The binder covers a largely helical surface of SCY1-like protein 2 from Geodia barretti. A stretch of nonpolar side chains dominates this surface, with polar residues and a short loop at its margins.

Target sequence: MLDALDKHIVHDHILPLLQQIPSRAPGVLMAILGIYHAVMKNKKIGMDKVLLATRILPFVVPLSVEPTLNVAQFKQFMVVIRDMLQSVETEQLTQLEQLSQMEEQTRSGVVFPPFPH

The starting design is a 67-residue minibinder: SSREELMDNIAEALAIIYVAMEENGEGELAATIIIEAKKELKKFATDEELIKFATRLEKKIRKKMKQ

The two are predicted to dock like this:
Amino acid sequence: MLDALDKHIVHDHILPLLQQIPSRAPGVLMAILGIYHAVMKNKKIGMDKVLLATRILPFVVPLSVEPTLNVAQFKQFMVVIRDMLQSVETEQLTQLEQLSQMEEQTRSGVVFPPFPH
Amino acid sequence: SSREELMDNIAEALAIIYVAMEENGEGELAATIIIEAKKELKKFATDEELIKFATRLEKKIRKKMKQ
């Protein structure tokens, strides 16, 4: 309950604020990337597939090709981006597999509710 | 409290950003970020939480600027 409120504050207020920072200096970009990665890895906050796919990745992927980044900085961007994509893939596959199991149970004439939230 | 821990983590993140901008010669933009952050926090934080946040943010910035 308290964790859900903290999650809402981070996702809806703090993460968008970071996207509005006007600087594109390499050091600032690496700081923003690090904060996003830390939020994603935080077990109380995290980032769901929709946030990652529709808000975060569309912001960080273009930044990864800024010509002012050096090789090490670019490699770090790609490490984080790959981790974000893996998180999206895992969550999406889990949901699609659950939907497939529900469709199979419906076709067999036995329908059980999904696991509660 | 978990709320105080959240506000401290927000101050830490913004201090990191501020210092990175200062080190890149973007001090005026960094000050603007602090103003915008306070406006955003006011949407859900109490006045007391904002005062604590501002104090923590200033301390974190000063500590990081000395490193």

Its first helix runs from target Asp6 and Ile9, past Ile14, to the patch formed by Ile21, Val28, Ala31, Ile32 and Ile35. Its second helix returns alongside, meeting target Pro22, Ile21, His13 and Ile9. All structures and outcomes described here are computed predictions, not measurements. Changes refer to binder positions, and each variant is built on and compared with the current lead, initially the starting design.

## Variant 1

In the I17A+E26D+F44L variant, the bond with the target is predicted to be far weaker than in the starting design. No reliable bound structure emerges. In the lead, binder Ile17 rests on target Ile21, Ala31, Ile32 and Ile35, Glu26 hydrogen-bonds to target Ser23, and Phe44 covers target Ile9 and His13. Each replacement is smaller, so several contacts may fail together.

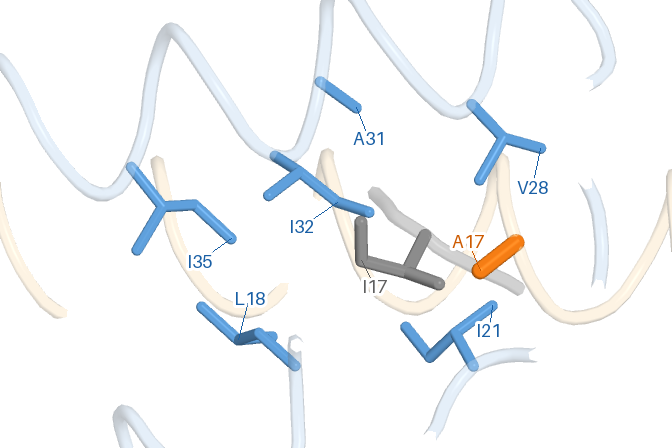
I17A near target Ile21, Ala31, Ile32 and Ile35, with the old side chain gray, the new one orange and target residues blue. These views use one predicted model apiece and draw its polar contacts as dashes; some don't hold up in repeat predictions, and the text doesn't count them.

## Variant 2

The S2D+E26D variant's predicted binding falls far short of the current lead's. Its placement is uncertain. Binder Ser2 originally hydrogen-bonds to target Asp6, which an aspartate could repel, and the shorter Asp26 may not reach target Ser23. Neither possibility clearly explains so large a drop.

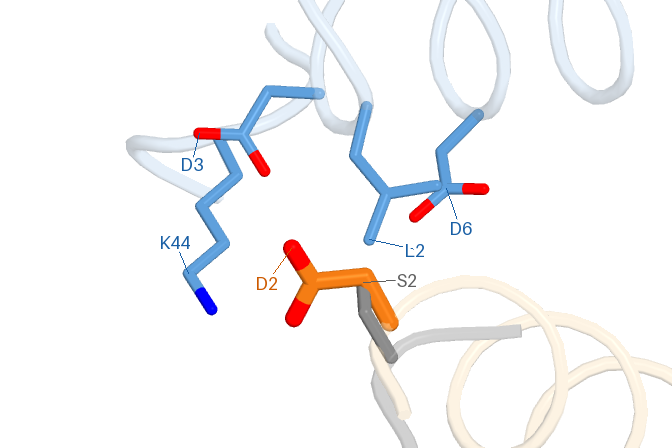
S2D, laid onto the earlier design's pose, near target Asp3, Asp6 and Lys44.

## Variant 3

The modelled complex with the binder bearing L14F+E40R+K43Y is likely tighter than with the current lead. On the first helix, Leu14 only grazes target Leu17, whereas Phe14 lies against target Ile14, Leu17 and Leu18. On the second, Arg40 keeps Glu40's packing against target His13, hydrogen-bonds to that residue's backbone and reaches target Gln20. Tyr43 makes no lasting contact, where Lys43 brushed target His13.

Elsewhere, binder Arg3 gains a salt bridge to target Asp6. Fuller nonpolar coverage and longer polar reach plausibly help, though their shares cannot be separated. All three changes are carried forward.

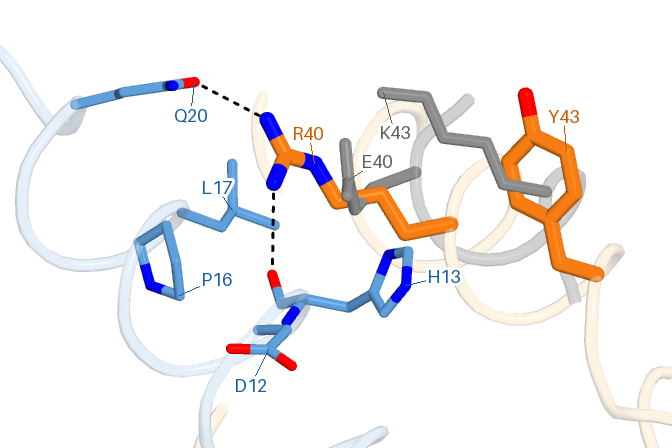
E40R and K43Y near target His13, Leu17 and Gln20.

## Variant 4

With F14M+I33V+L41Y in the binder, predicted affinity falls sharply. Met14 retains target Leu17 but gives up Ile14 and Leu18. Val33 still touches target Ile21, while Tyr41 loses the contact Leu41 made with target Ile14. Target Ile14 thus loses cover from both helices, a possible cause of the decline.

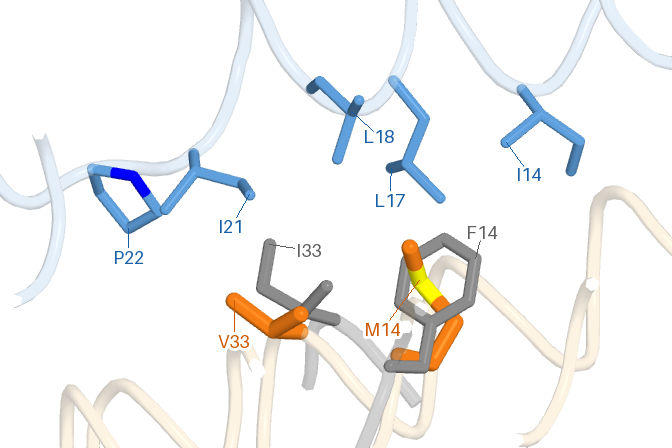
F14M and I33V near target Ile14, Leu17, Leu18 and Ile21.

## Variant 5

In the R3K+I17W variant, the computed bond with the target is much weaker than in the current lead. No dependable pose is found. Lysine preserves the charge that binder Arg3 offers target Asp6. Tryptophan, however, is much bulkier than Ile17 and may not fit among target Leu18, Ile21, Ala31, Ile32 and Ile35, making it the likelier, though unconfirmed, cause.

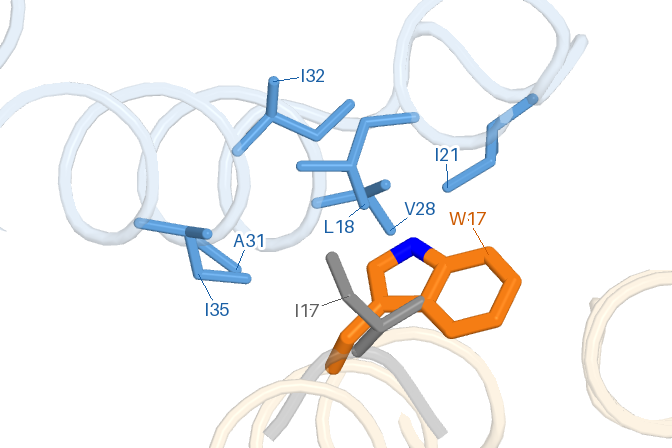
I17W, laid onto the earlier design's pose, near target Leu18, Ile21, Ile32 and Ile35.

## Variant 6

The F14Y+I17L+A20R variant is predicted to underperform the current lead by a wide margin. Tyr14 packs against target Ile14 and hydrogen-bonds to its backbone, but leaves target Leu17 and Leu18. Binder Leu17 keeps only target Ile21 and Ile35 among isoleucine's partners, suggesting that branching matters as well as size. Arg20 adds target Gly27 to alanine's contact with Val28. The new contacts apparently do not offset the lost packing.

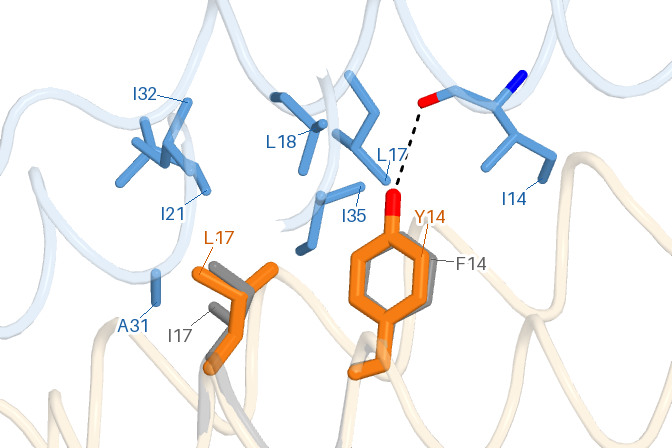
I17L and F14Y near target Ile14, Leu17, Leu18, Ile21 and Ile35.

## Variant 7

The predicted complex with the binder bearing F14I+A20E+L29Y is about as tight as with the current lead, which is retained. Isoleucine at binder position 14 gives up the ring's packing and merely skims target Leu17. Glu20 reaches target Gly27 as well as Val28, and Tyr29 extends from target Pro22 to Ser23. Binder Ile33 also picks up target Leu17. These gains may balance the loss, so the ring at position 14 appears dispensable in some settings.

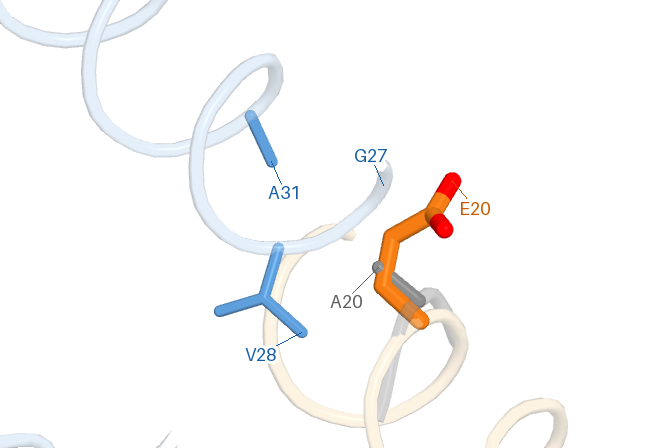
A20E near target Gly27, Val28 and Ala31.

## Variant 8

When R3M+N24L+F44L is introduced, predicted affinity drops steeply. The binder cannot be placed with confidence. Methionine cannot form Arg3's salt bridge to target Asp6, and Leu24 replaces a polar residue beside target Ala25. Leu44 removes a ring that now spans target Leu5, His8, Ile9 and His13. F44L is shared with variant 1, which makes it suspect without isolating it.

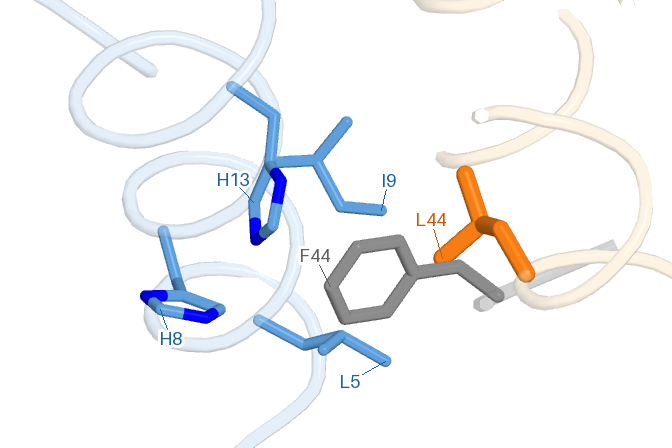
F44L, laid onto the earlier design's pose, near target Leu5, His8, Ile9 and His13.

## Variant 9

In the N24G+L29R variant, the bond with the target is expected to be far weaker than in the current lead. Again there is no trustworthy pose. Glycine removes the side chain touching target Ala25 and may loosen the end of the first helix. Arginine puts a charge where binder Leu29 meets the nonpolar ring of target Pro22. Either could disturb the fit against the target loop.

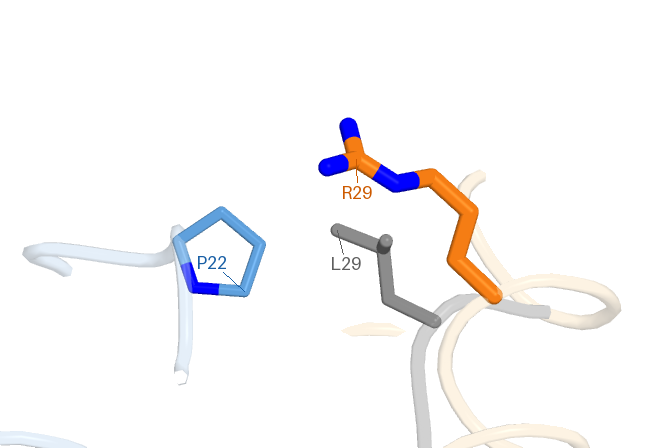
L29R beside target Pro22.

## Variant 10

The I17M+M21T+R40Q variant's modelled binding is much poorer than the current lead's. Met17 keeps most of isoleucine's partners but loses target Ile21. Thr21 loses that residue too, and scarcely reaches target Val28, which Met21 covered. Gln40 hydrogen-bonds to target His13 and touches Leu17, but lacks arginine's link to target Gln20. Thinner packing around target Ile21 and Val28 may contribute, although binder Leu29 gains contact with Ile21.

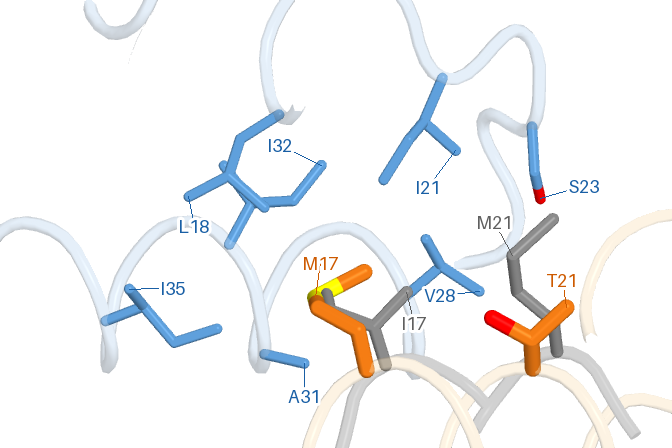
I17M and M21T near target Ile21, Val28, Ala31 and Ile35.

## Variant 11

The computed complex with the binder bearing M21L+E36K is likely tighter than with the current lead. Leu21 keeps methionine's contact with target Val28 but not with Ile21, and Lys36 lies against target Leu17 as Glu36 did. Binder Phe14 loses target Leu18. The contacts therefore do not explain the gain. Leucine's lower flexibility or a better charge balance on the second helix might contribute. Both changes are carried forward.

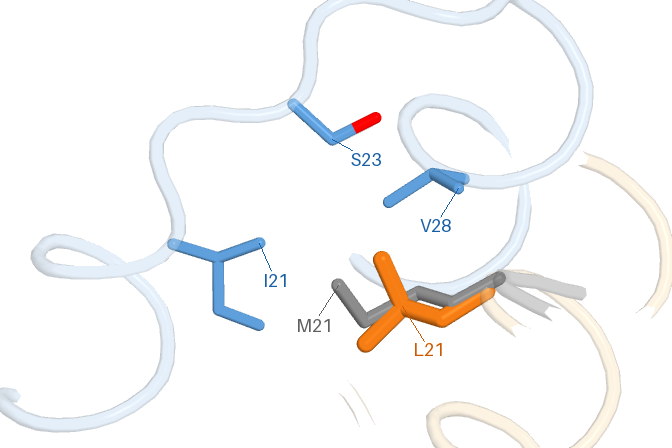
M21L near target Ile21, Ser23 and Val28.

## Variant 12

With L6F+F44Q in the binder, computed affinity falls. Phe6 broadens leucine's contact with target Asp6 to include Ile9, Val10 and Ile45. Gln44 keeps only target Ile9, releasing Leu5, His8 and His13. The salt bridge from binder Glu5 to target Lys44 also disappears, as does the contact of binder Leu41 with target Ile14. Losing the ring at position 44 plausibly outweighs adding one at position 6.

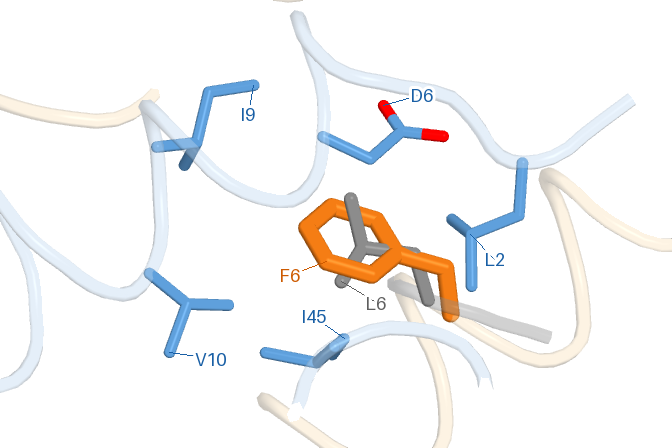
L6F near target Asp6, Ile9, Val10 and Ile45.

## Variant 13

In the I17M+E26D variant, the predicted bond with the target is weaker than in the current lead. Met17 holds target Ile21, Ala31, Ile32 and Ile35 but loses Leu18. Asp26 comes only into marginal contact with target Ser23, forfeiting glutamate's hydrogen bond. Flexible methionine may fill the patch less snugly than isoleucine, but this variant alone cannot apportion the loss.

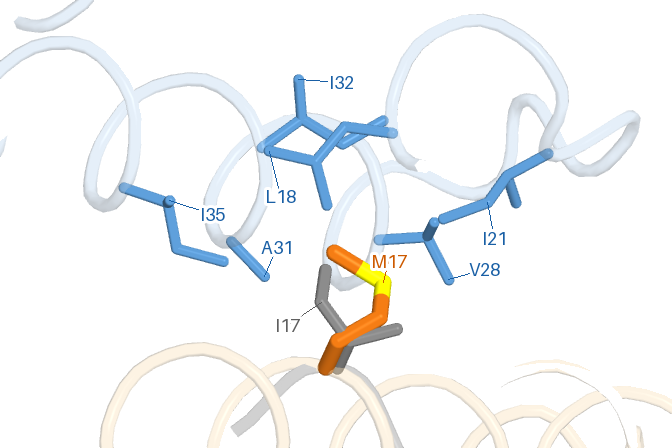
I17M near target Leu18, Ile21, Ala31, Ile32 and Ile35.

## Variant 14

The S2D+L6F+N9F variant's predicted binding parallels that of the current lead, which stays in place. Asp2 forms a salt bridge with target Lys44, which Ser2 hardly reached, so S2D is not always disruptive. Phe6 extends beyond target Asp6 to Leu2, Ile9, Val10 and Ile45. Phe9 covers target Ala38, Val39, Asn42 and Ile45, where Asn9 only grazed Asn42. Meanwhile, binder Ile17 loses target Leu18, Ala31 and Ile32, suggesting that contact at one end of the helix comes at the expense of the middle.

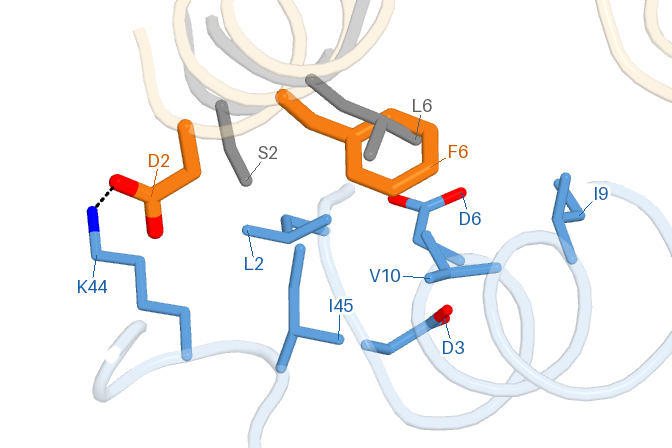
L6F and S2D near target Leu2, Asp6, Ile9, Val10, Lys44 and Ile45.

## Variant 15

The modelled complex with the binder bearing N9F+E26D is likely no tighter or looser than with the current lead, and neither change is kept. Phe9 again reaches target Ala38, Val39 and Ile45, and binder Ile17 again loses target Leu18, Ala31 and Ile32, pointing to N9F as the source of this trade. Asp26 gives up the hydrogen bond to target Ser23. That bond appears nonessential here, which shifts suspicion in variant 13 toward I17M.

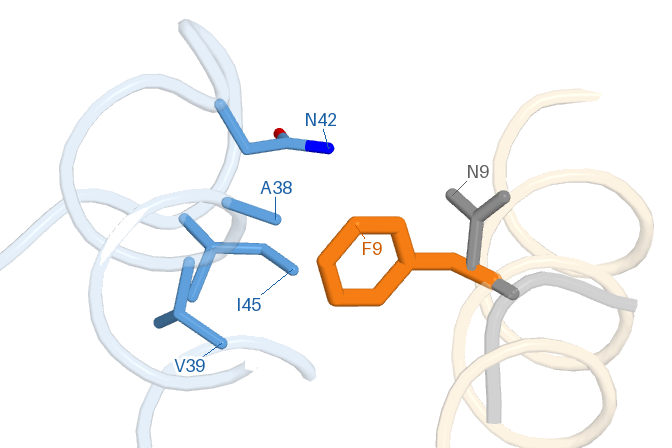
N9F near target Ala38, Val39, Asn42 and Ile45.

## Variant 16

When I16T+N24S is introduced, predicted affinity holds, and the lead is unchanged. Thr16 touches target Ala31 as isoleucine did, perhaps because both branch close to the backbone. Ser24 trades asparagine's packing against target Ala25 for glancing contacts with Ser23, Ala25 and Val28. Both positions seem to accept a small polar residue.

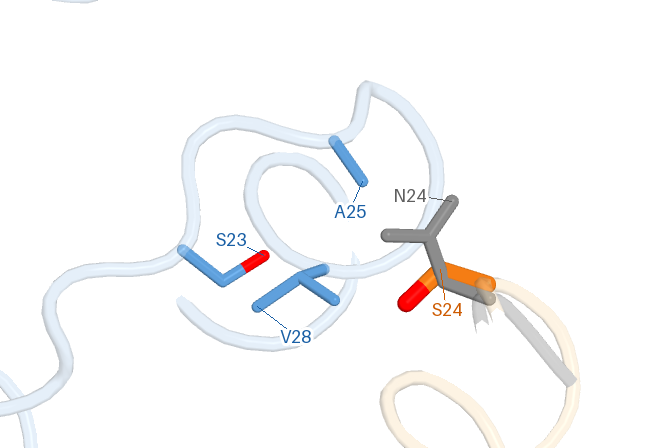
N24S near target Ser23, Ala25 and Val28.

## Variant 17

In the I10L+F44H variant, the bond with the target is predicted to be weaker than in the current lead. Leu10 preserves isoleucine's contact with target Ile14. His44 keeps target Ile9 and His13 and adds a hydrogen bond to the latter, but loses Leu5 and His8. The smaller, more polar ring probably covers this patch less well, although I10L may also contribute.

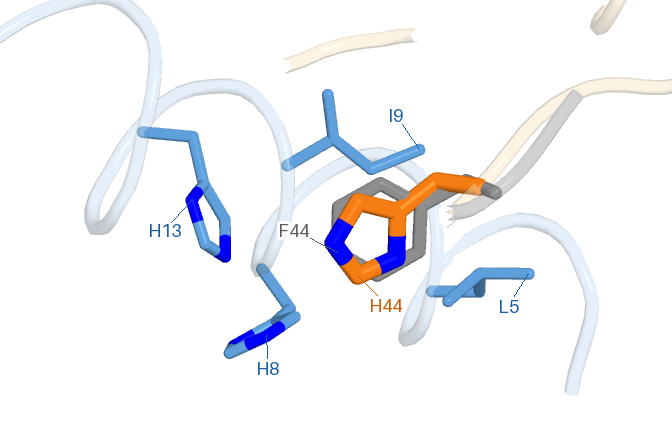
F44H near target Leu5, His8, Ile9 and His13.

## Final design and target preferences

The best design overall is variant 11, which carries L14F+M21L+E36K+E40R+K43Y. It is predicted to bind far better than the starting design, with a confidently modelled interface.

Final sequence: SSREELMDNIAEAFAIIYVALEENGEGELAATIIIKAKKRLKYFATDEELIKFATRLEKKIRKKMKQ

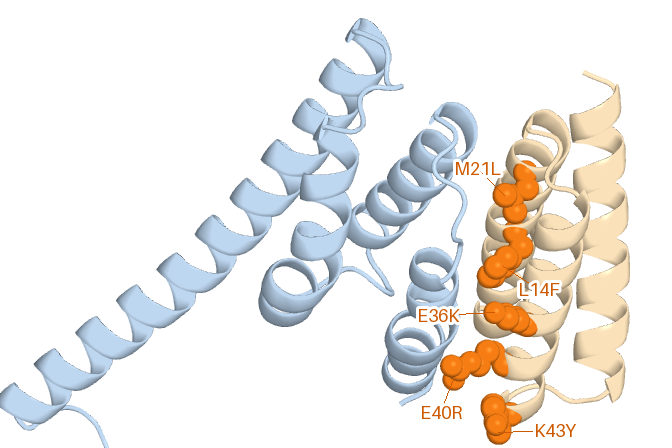
The final complex, with the target pale blue, the binder pale orange and side chains that differ from the start as orange spheres.

The predictions favor two nonpolar anchors on the binder: isoleucine at position 17, among target Leu18, Ile21, Ala31, Ile32 and Ile35, and phenylalanine at position 44, across target Leu5, His8, Ile9 and His13. Every variant replacing either scores as a weaker predicted binder, though always alongside other changes.

Around these anchors, the favored binder offers Phe14 to target Ile14 and Leu17, Ile10 and Leu41 to target Ile14, and Leu21 to target Val28. Long, basic side chains suit binder positions 36 and 40, where Lys36 and Arg40 lie along target Leu17 and Arg40 hydrogen-bonds to target His13. Positions 16, 20, 24 and 29 tolerate some substitutions but appear with others in much poorer variants.

The predictions argue against shrinking, enlarging or reshaping Ile17, and against smaller or more polar residues at position 44. They also give no reason to add bulk at position 9, where new contacts come with reduced packing of the central anchor.